The surface that this nanobody covers on its target, a putative NAD(P)H nitroreductase from Acanthopleuribacteraceae, combines a helix rich in lysine and arginine with a neighbouring strand and several loops. It offers positive charges, nonpolar side chains and backbone groups that can form hydrogen bonds. Every structure and outcome here is computed, and none comes from measurement.

Target sequence: MPDDLHVPGDERARLILTHLRERRSLPANRMKPDPIPEDQLLAILEAANWAPTHKFTEPWRFRIYREDGRAALAKVLAETYTATAGDAFTPKKLEKIHARLAHVPLAIALIMEPSEKCGLPEYEEILAVGCAAQNLHLAAHALGIGLIWSSPRYLDHPKLRTFLQLEGRMKCFGFLYMGYPVDCWPKSKRGPVEEKIVFVES

Starting nanobody: QVQLVESGGGLVQAGGSLRLSCAASRSDIIFEEMGWYRQAPGKQRELVADISDDGDADYADSVKGRFTIARDNAKNTAYLQMNSLKPEDTAVYYCNAEGEFFFDLDLWGQGTQVTVSS

Predicted complex (target, then binder):
């Protein structure tokens, strides 16, 4: 946004609260294959970078898979699925890993690199990466770009850790698949927020 | 929270039919796959049939031509029509639904017993 633009408080609140209500995940098979322009990608990543962190550790890292890089990711995900699925293995799910990454224009590995200097509990760094991911999603949605956060069960598998170059306490929290929607956004609902509140007034 | 609600199991004589239903408790979630697995005593769980959200269905060889899977995406419900049932179809049948919404969804029903008597 321009630095000198000031939206009146009521109008800004309305826009933000409406956007938070309207944001939706978009399944990868509902995405167009069209590339995401680099300026939009960088704007989305900049929004993620404004997430808060305790002690300003900024532990979020993004590995961007696009174009031919998607096939390399697909291969490792397929191998790791095959090695770990056990009796839940199906050839169809294996085929879907390849089809998804052949189809969606962009995949982002969402990685936490926790600070070694600050002595923070790991959960605080995890929360910070979660805030960054949510900012990322809100920005993508505002630009009309669909996103789904996939976190398969095998994220800690050594094959995938080696491929993603994860060392020490680094963790991958999954993959953000992104692309423009083919159609309309899915509808959603939430249960009443009142059921999630306890007021403590004494 | 989203759950799978199964119905339609029971006891049937060989040659009979049963229709299993599996409904997700929310209609606003799009599962990429819905289907059934089965497990007989002392055996591993095996895929029976699954169907993608675009209608593409797969079947185990042992049930092809006898079982038909379908889904209603508006209701988030899958149906398994089981015809010409044999005693070897006796098993606990588990509904499975998979999708990716914020984190991976991989849901299993509690299972329903299908018993085919000779």
């Amino acid at each position: 946004m321009p630095d000198d633009l000031h939206v009146p408080g009521d109008e800004r609140a309305r826009l933000i609260l409406t956007h938070l209500r309207e944001r939706r995940s978009l399944p990868a098979n509902r995405m167009k294959p069209d590339p995401i322009p680099e300026d939009q990608l960088l704007a989305i990543l900049e929004a993620a970078n404004w997430a808060p962190t305790h002690k300003f550790t900024e532990p979020w890292r993004f590995r961007i898979y696009r174009e031919d890089g998607r096939a390399a990711l697909a291969k490792v995900l397929a191998e790791t699925y095959t090695a770990t699925a056990g009796d839940a293995f199906t050839p169809k799910k294996l085929e879907k890993i390849h089809a998804r990454l052949a189809h969606v224009p962009l995949a982002i590995a969402l990685i936490m690199e926790p600070s070694e200097k600050c002595g923070l509990p790991e959960y605080e760094e995890i929360l910070a990466v979660g805030c960054a991911a949510q900012n990322l999603h809100l920005a993508a949605h505002a630009l009309g770009i669909g996103l789904i956060w996939s976190s398969p069960r095998y994220l800690d598998h050594p094959k995938l850790r080696t491929f993603l170059q994860l060392e020490g306490r680094m963790k991958c929290f999954g993959f953000l698949y992104m692309g423009y929607p083919v159609d309309c956004w899915p509808k959603s609902k939430r249960g009443p927020v009142e059921e999630k509140i306890v007021f403590v007034e004494s | 929270q989203v759950q799978l609600v199964e119905s339609g199991g029971g006891l049937v004589q060989a040659g009979g039919s049963l229709r299993l239903s599996c409904a997700a408790s929310r209609s606003d979630i799009i599962f990429e796959e819905m289907g059934w697995y089965r497990q007989a005593p002392g055996k591993q769980r095996e895929l029976v049939a699954d169907i993608s959200d675009d209608g593409d269905a797969d079947y185990a060889d042992s049930v092809k031509g006898r079982f038909t899977i379908a889904r209603d995406n508006a209701k988030n419900t899958a149906y398994l029509q089981m015809n010409s049932l044999k005693p070897e179809d006796t098993a606990v049948y588990y509904c499975n639904a998979e999708g990716e919404f914020f984190f991976d969804l991989d849901l299993w029903g509690q299972g329903t017993q299908v018993t085919v008597s000779s």

At the start, the binder's E33, D50 and D58 form salt bridges with target K92, while its third binding loop, CDR3, runs along target residues I148 to R153. Each variant makes one or two swaps in the reference, meaning the best design so far, and is compared with it.

## Variant 1: D50T+D106L

With D50T+D106L, the predicted grip on the target neither tightens nor loosens. Threonine in CDR2 gives up the salt bridge to target K92, and leucine in CDR3 gives up the one to target R153, which it only grazes. These two charge pairs appear dispensable here. The starting design remains the reference.

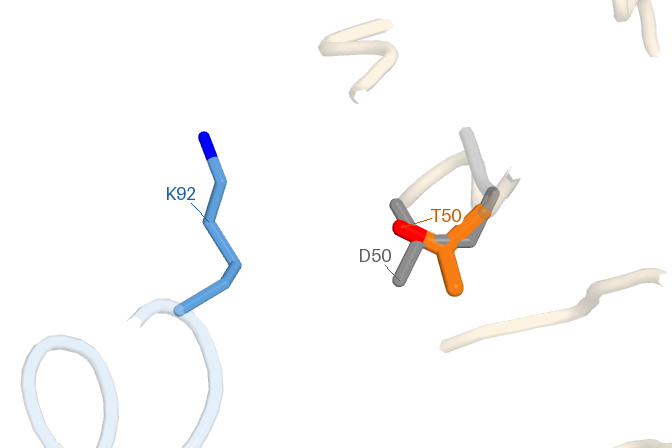
D50T beside target K92, with the old side chain gray, the new one orange and target residues blue. Throughout, dashed lines are the polar contacts of just the one model drawn; a bond that most other predictions lack is treated as absent in the text.

## Variant 2: S52N

S52N is predicted to leave binding essentially unchanged. The CDR2 serine brushes target K92 and K96, whereas asparagine finds no lasting partner. The binder shifts, gaining contacts with target F89 and K93 while losing others with N29, R100 and K189, a trade that may roughly balance. The swap is not kept.

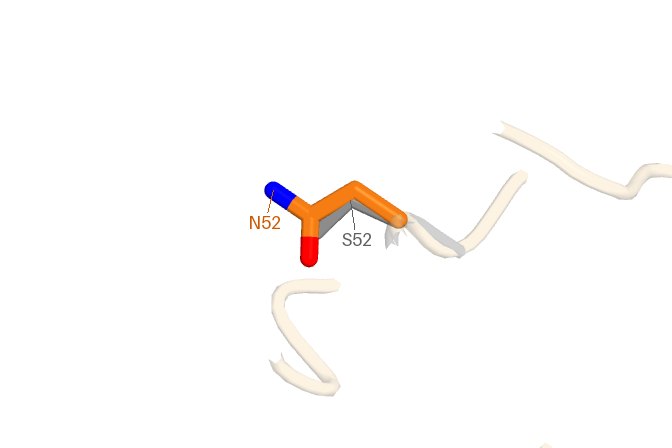
S52N, with the old binder laid onto the new pose and no target residue near enough to draw.

## Variant 3: D106T

Carrying D106T, the binder is expected to bind like the reference. Threonine loses the aspartate's packing and salt bridge with target R153, and binder D28 loses its hydrogen bond to the backbone of target K189. Again the R153 pairing seems to add little, and the reference stands.

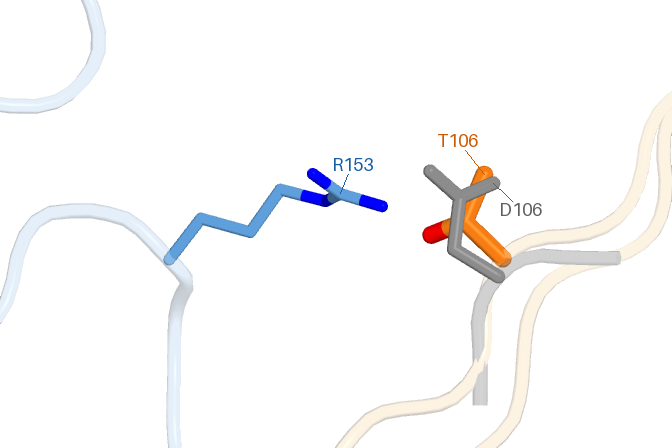
D106T beside target R153.

## Variant 4: G55L+E100L

For G55L+E100L, predicted binding moves upward. Position 55 in CDR2 has no stable contact before or after. In CDR3, leucine gives up glutamate's salt bridge to target R100 and hydrogen bond to S150, and rests against target R100, I148, S150 and Y177. Binder D50 also switches from target K92 to K96.

Isoleucine, a tyrosine ring and the hydrocarbon stem of arginine plausibly suit a nonpolar partner, although this variant cannot divide the credit between its swaps. Both enter the reference.

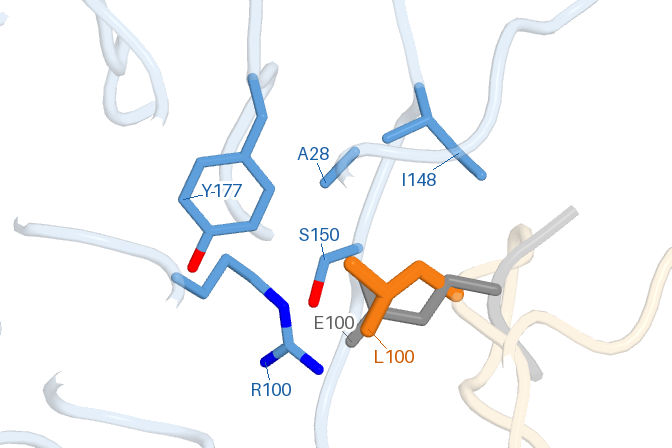
E100L among target A28, R100, I148, S150 and Y177.

## Variant 5: D50Y

The computed binding outlook for D50Y is likely negative. Tyrosine lies against target K93 but cannot replace the salt bridge to K96. The binder moves, and its framework residues Y37 and L47 leave target T90 and K92. Threonine was tolerated here in an earlier background, so the cause may be tyrosine's bulk or a greater need for the charge in the present pose. D50 stays.

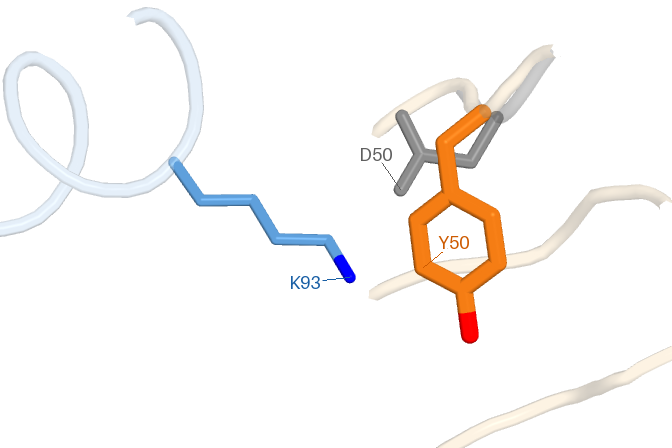
D50Y near target K93, with the old binder laid onto the new pose.

## Variant 6: D58E

The modelled grip of the D58E variant tightens. Both acids form a salt bridge from CDR2 to target K92, but glutamate is one methylene longer. That reach may let the framework settle more closely, since binder Y37 now meets K92 as well and the backbone of binder R45 hydrogen-bonds to target T90. D58E is carried forward.

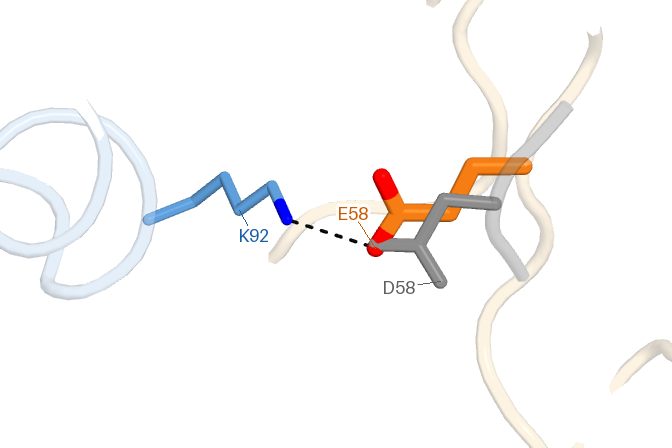
D58E beside target K92.

## Variant 7: G99K+F101G

G99K+F101G is predicted to strengthen binding. Neither residue at CDR3 position 99 holds a target contact. At 101, a phenylalanine that only skims target W149 gives way to a glycine whose backbone hydrogen-bonds to that of target S151. Glycine's flexibility may permit this pairing, though the swaps are not tested separately. Despite some lost contacts, including that of binder L100 with target I148, the pair joins the reference.

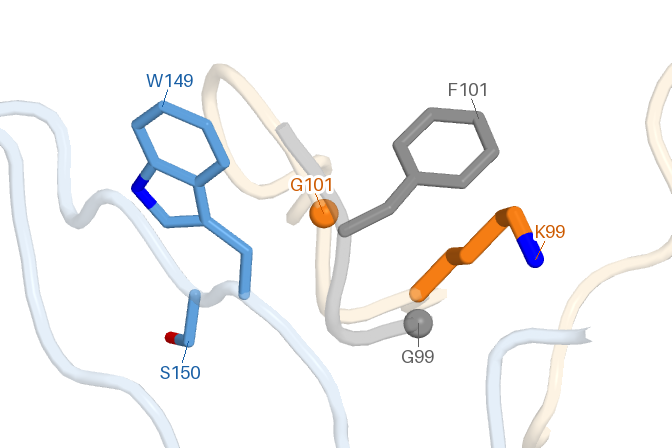
G99K+F101G with target W149 and S150.

## Variant 8: N96Q+L100V

Carrying N96Q+L100V, the binder is expected to bind far worse than the reference. At the base of CDR3, the longer glutamine loses asparagine's hydrogen bond to target K93. The shorter valine keeps target S150 but no longer reaches R100 or Y177. The pose changes, and framework contacts with target A88, F89 and K92 disappear. Either swap could be responsible, and neither is kept.

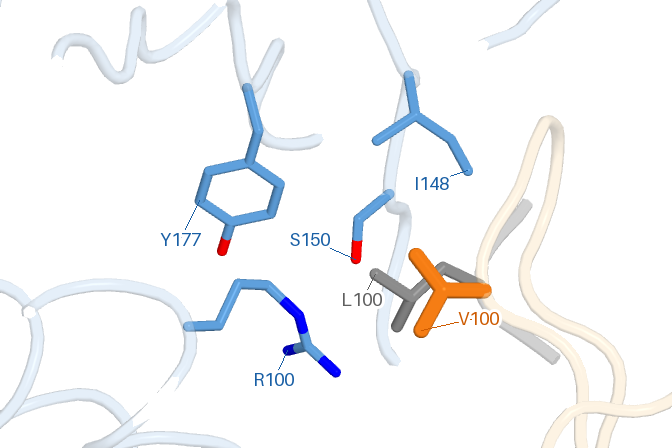
L100V among target R100, I148, S150 and Y177.

## Variant 9: G101T+D104E

For G101T+D104E, predicted binding moves downward. Threonine loses glycine's backbone bond to target S151. Binder D104, also in CDR3, fits against target S150, S151 and P152 with several hydrogen bonds, whereas glutamate retains only packing and one bond at S151. The loop may have little room for larger side chains at these positions. The reference is unchanged.

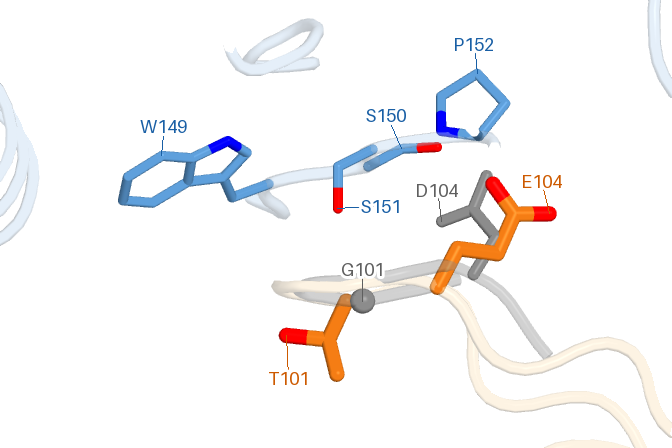
G101T+D104E along target W149, S150, S151 and P152.

## Variant 10: N96Y

The computed outlook for N96Y is strongly negative. The hydrogen bond to target K93 disappears, and tyrosine makes no lasting contact in its place. As the binder shifts, its Y37, Q44 and R45 lose their packing against target K92, F89 and A88, respectively. This single swap suggests that the small, polar asparagine helps seat the whole framework face, and N96 is retained.

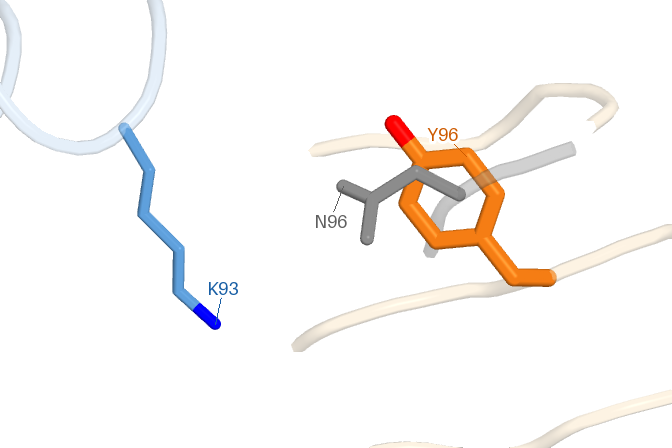
N96Y near target K93.

## Variant 11: S52E+N96M

With S52E+N96M, the predicted grip loosens sharply. Glutamate gives the previously idle position 52 a salt bridge to target K92, but methionine loses the hydrogen bond to target K93. The binder moves and sheds the same three framework contacts. Loss of N96 is the likely common cause, and the new charge pair does not rescue the design. Both swaps are dropped.

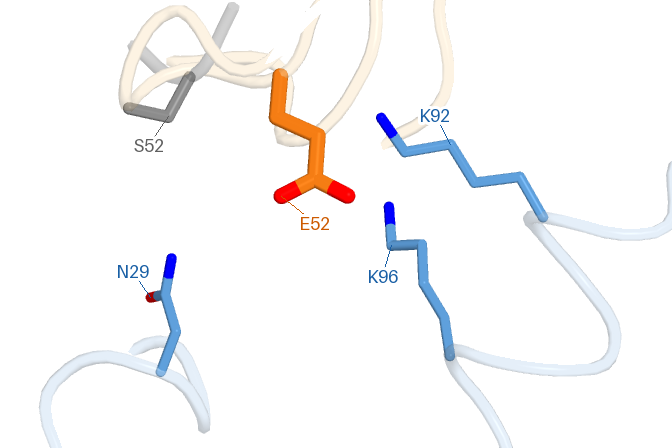
S52E with target N29, K92 and K96.

## Variant 12: F102I

F102I is predicted to leave binding about where it was. Like phenylalanine, isoleucine at this CDR3 position leans on target W149, and it adds backbone hydrogen bonds to W149 and S151 without evident benefit. Nonpolar contact seems sufficient, with or without an aromatic ring. The reference keeps F102.

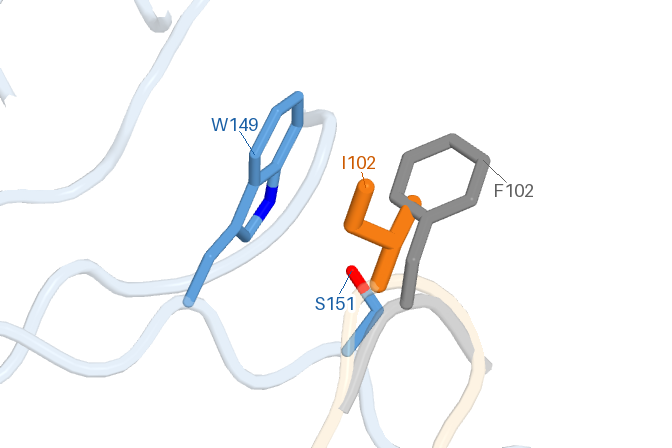
F102I beside target W149 and S151.

## Variant 13: E98D

Carrying E98D, the binder is expected to match the reference. Glutamate in CDR3 bridges target K93 and K96, while the shorter aspartate reaches only K93. The second bridge may be redundant because other binder acids lie near K96. E98 stays in place.

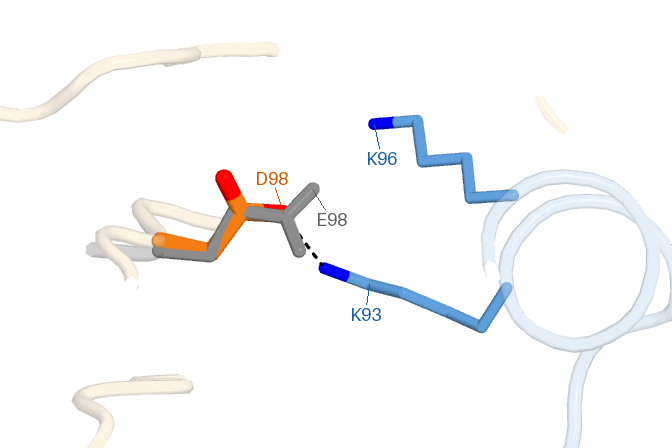
E98D with target K93 and K96.

## Variant 14: L100M+D104G

The predicted direction of binding for L100M+D104G is downward. Methionine keeps leucine's partners and adds target I148. Glycine loses the aspartate's network around target S150 to P152, and the backbone bond of binder G101 slips from target S151 to W149. The contacts point toward D104G as the costlier swap, without proving it. Neither is adopted.

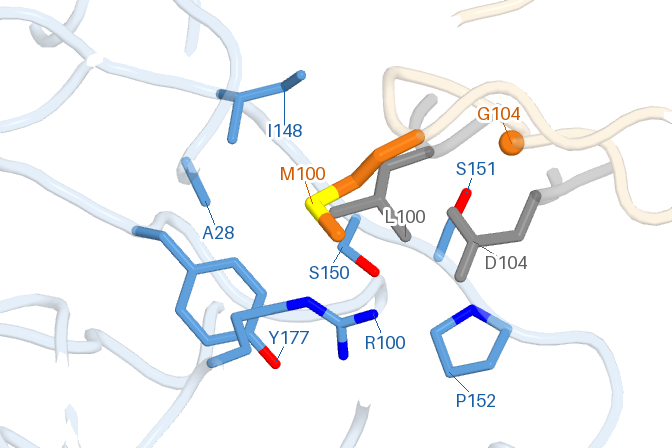
L100M+D104G with target residues including R100, I148, S150, S151 and Y177.

## Variant 15: D104S

The computed outlook for D104S is likely negative. Serine still hydrogen-bonds to target S150 and the backbone of S151, but loses the aspartate's packing. Binder positions 101 and 104 also both lose their backbone pairing with S151. Taken with the glutamate and glycine variants, this suggests that aspartate's particular size and polarity hold the loop in register. D104 remains.

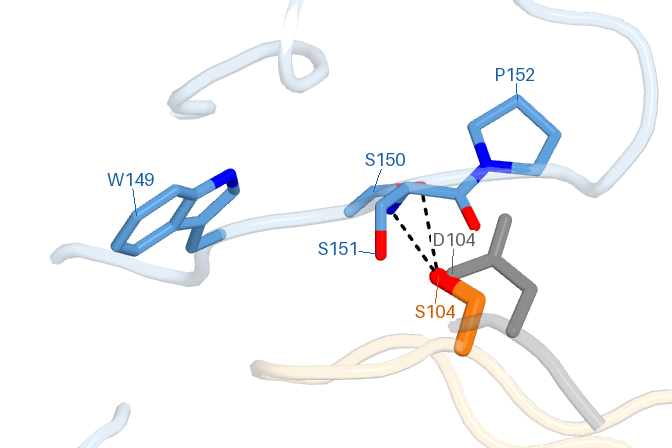
D104S along target W149, S150, S151 and P152.

## Variant 16: L100E

The modelled grip of the L100E variant loosens. Restoring the starting glutamate recovers the salt bridge to target R100 and contact with I148, but sacrifices leucine's packing against target R100, S150 and Y177. This reversal isolates position 100 and supports leucine, which stays. The salt bridge probably fails to repay the cost of stripping water from a charge in a partly nonpolar site.

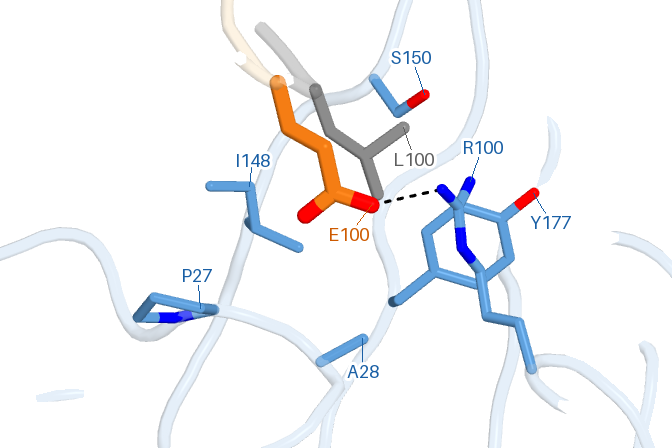
L100E among target P27, A28, R100, I148, S150 and Y177.

## Variant 17: F103P

F103P is predicted to strengthen binding. Both residues merely graze target S151, so their own contacts do not explain the gain. Proline restricts the backbone and may steady CDR3 in a useful shape, consistent with binder L100 regaining contact with target I148. This variant becomes the reference.

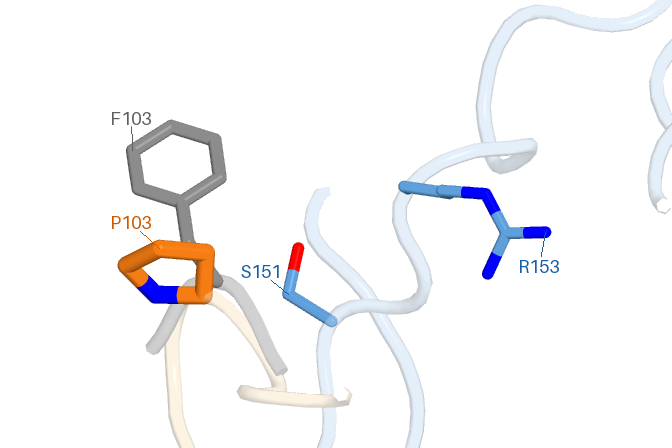
F103P near target S151 and R153.

## Variant 18: E32Y

Carrying E32Y, the binder is expected to bind far worse than the reference. Glutamate in CDR1 rests on target P27, whereas tyrosine finds no stable partner. In the altered pose, binder L100 leaves target R100 for P27, and binder Y37 parts from target K92. Added bulk or lost charge could be the cause. The swap is discarded.

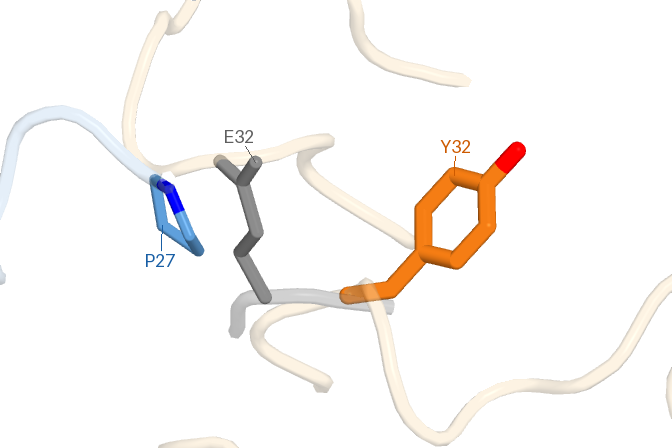
E32Y near target P27, with the old binder laid onto the new pose.

## The resulting design

The best design overall is variant 17, which carries G55L+D58E+G99K+E100L+F101G+F103P. It is predicted to bind far better than the start, and its interface is modelled with confidence.

Final sequence: QVQLVESGGGLVQAGGSLRLSCAASRSDIIFEEMGWYRQAPGKQRELVADISDDLDAEYADSVKGRFTIARDNAKNTAYLQMNSLKPEDTAVYYCNAEKLGFPDLDLWGQGTQVTVSS

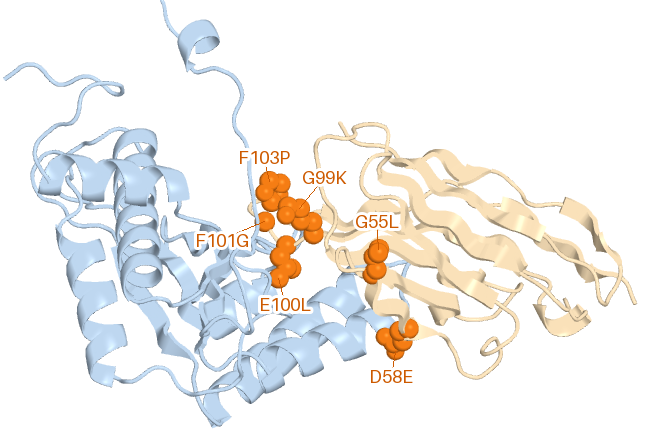
The final complex, with the target pale blue, the binder pale orange and side chains that differ from the start as orange spheres.

Opposite the target's lysine-rich helix, the predictions favor an acidic face with well-placed polar groups. Binder E58 reaches target K92, binder E33, D50 and E98 pair with target K96, and binder N96 hydrogen-bonds to target K93. The framework's Y37, Q44, R45, L47 and W108 add packing across target A88 to K93.

Along the strand and its adjoining loop, they favor a CDR3 with nonpolar leucine at 100, glycine at 101 for backbone pairing, a hydrophobic residue at 102, proline at 103 and aspartate at 104. The length of the acid at 98 appears to matter less, as does the charge at 106, at least in the starting design.

The predictions argue most strongly against replacing binder N96 or putting tyrosine at 32, and also against tyrosine at 50, glutamate at 100 and departures from D104. On this positively charged surface, an extra salt bridge is not expected to help if it comes at the expense of packing or pose.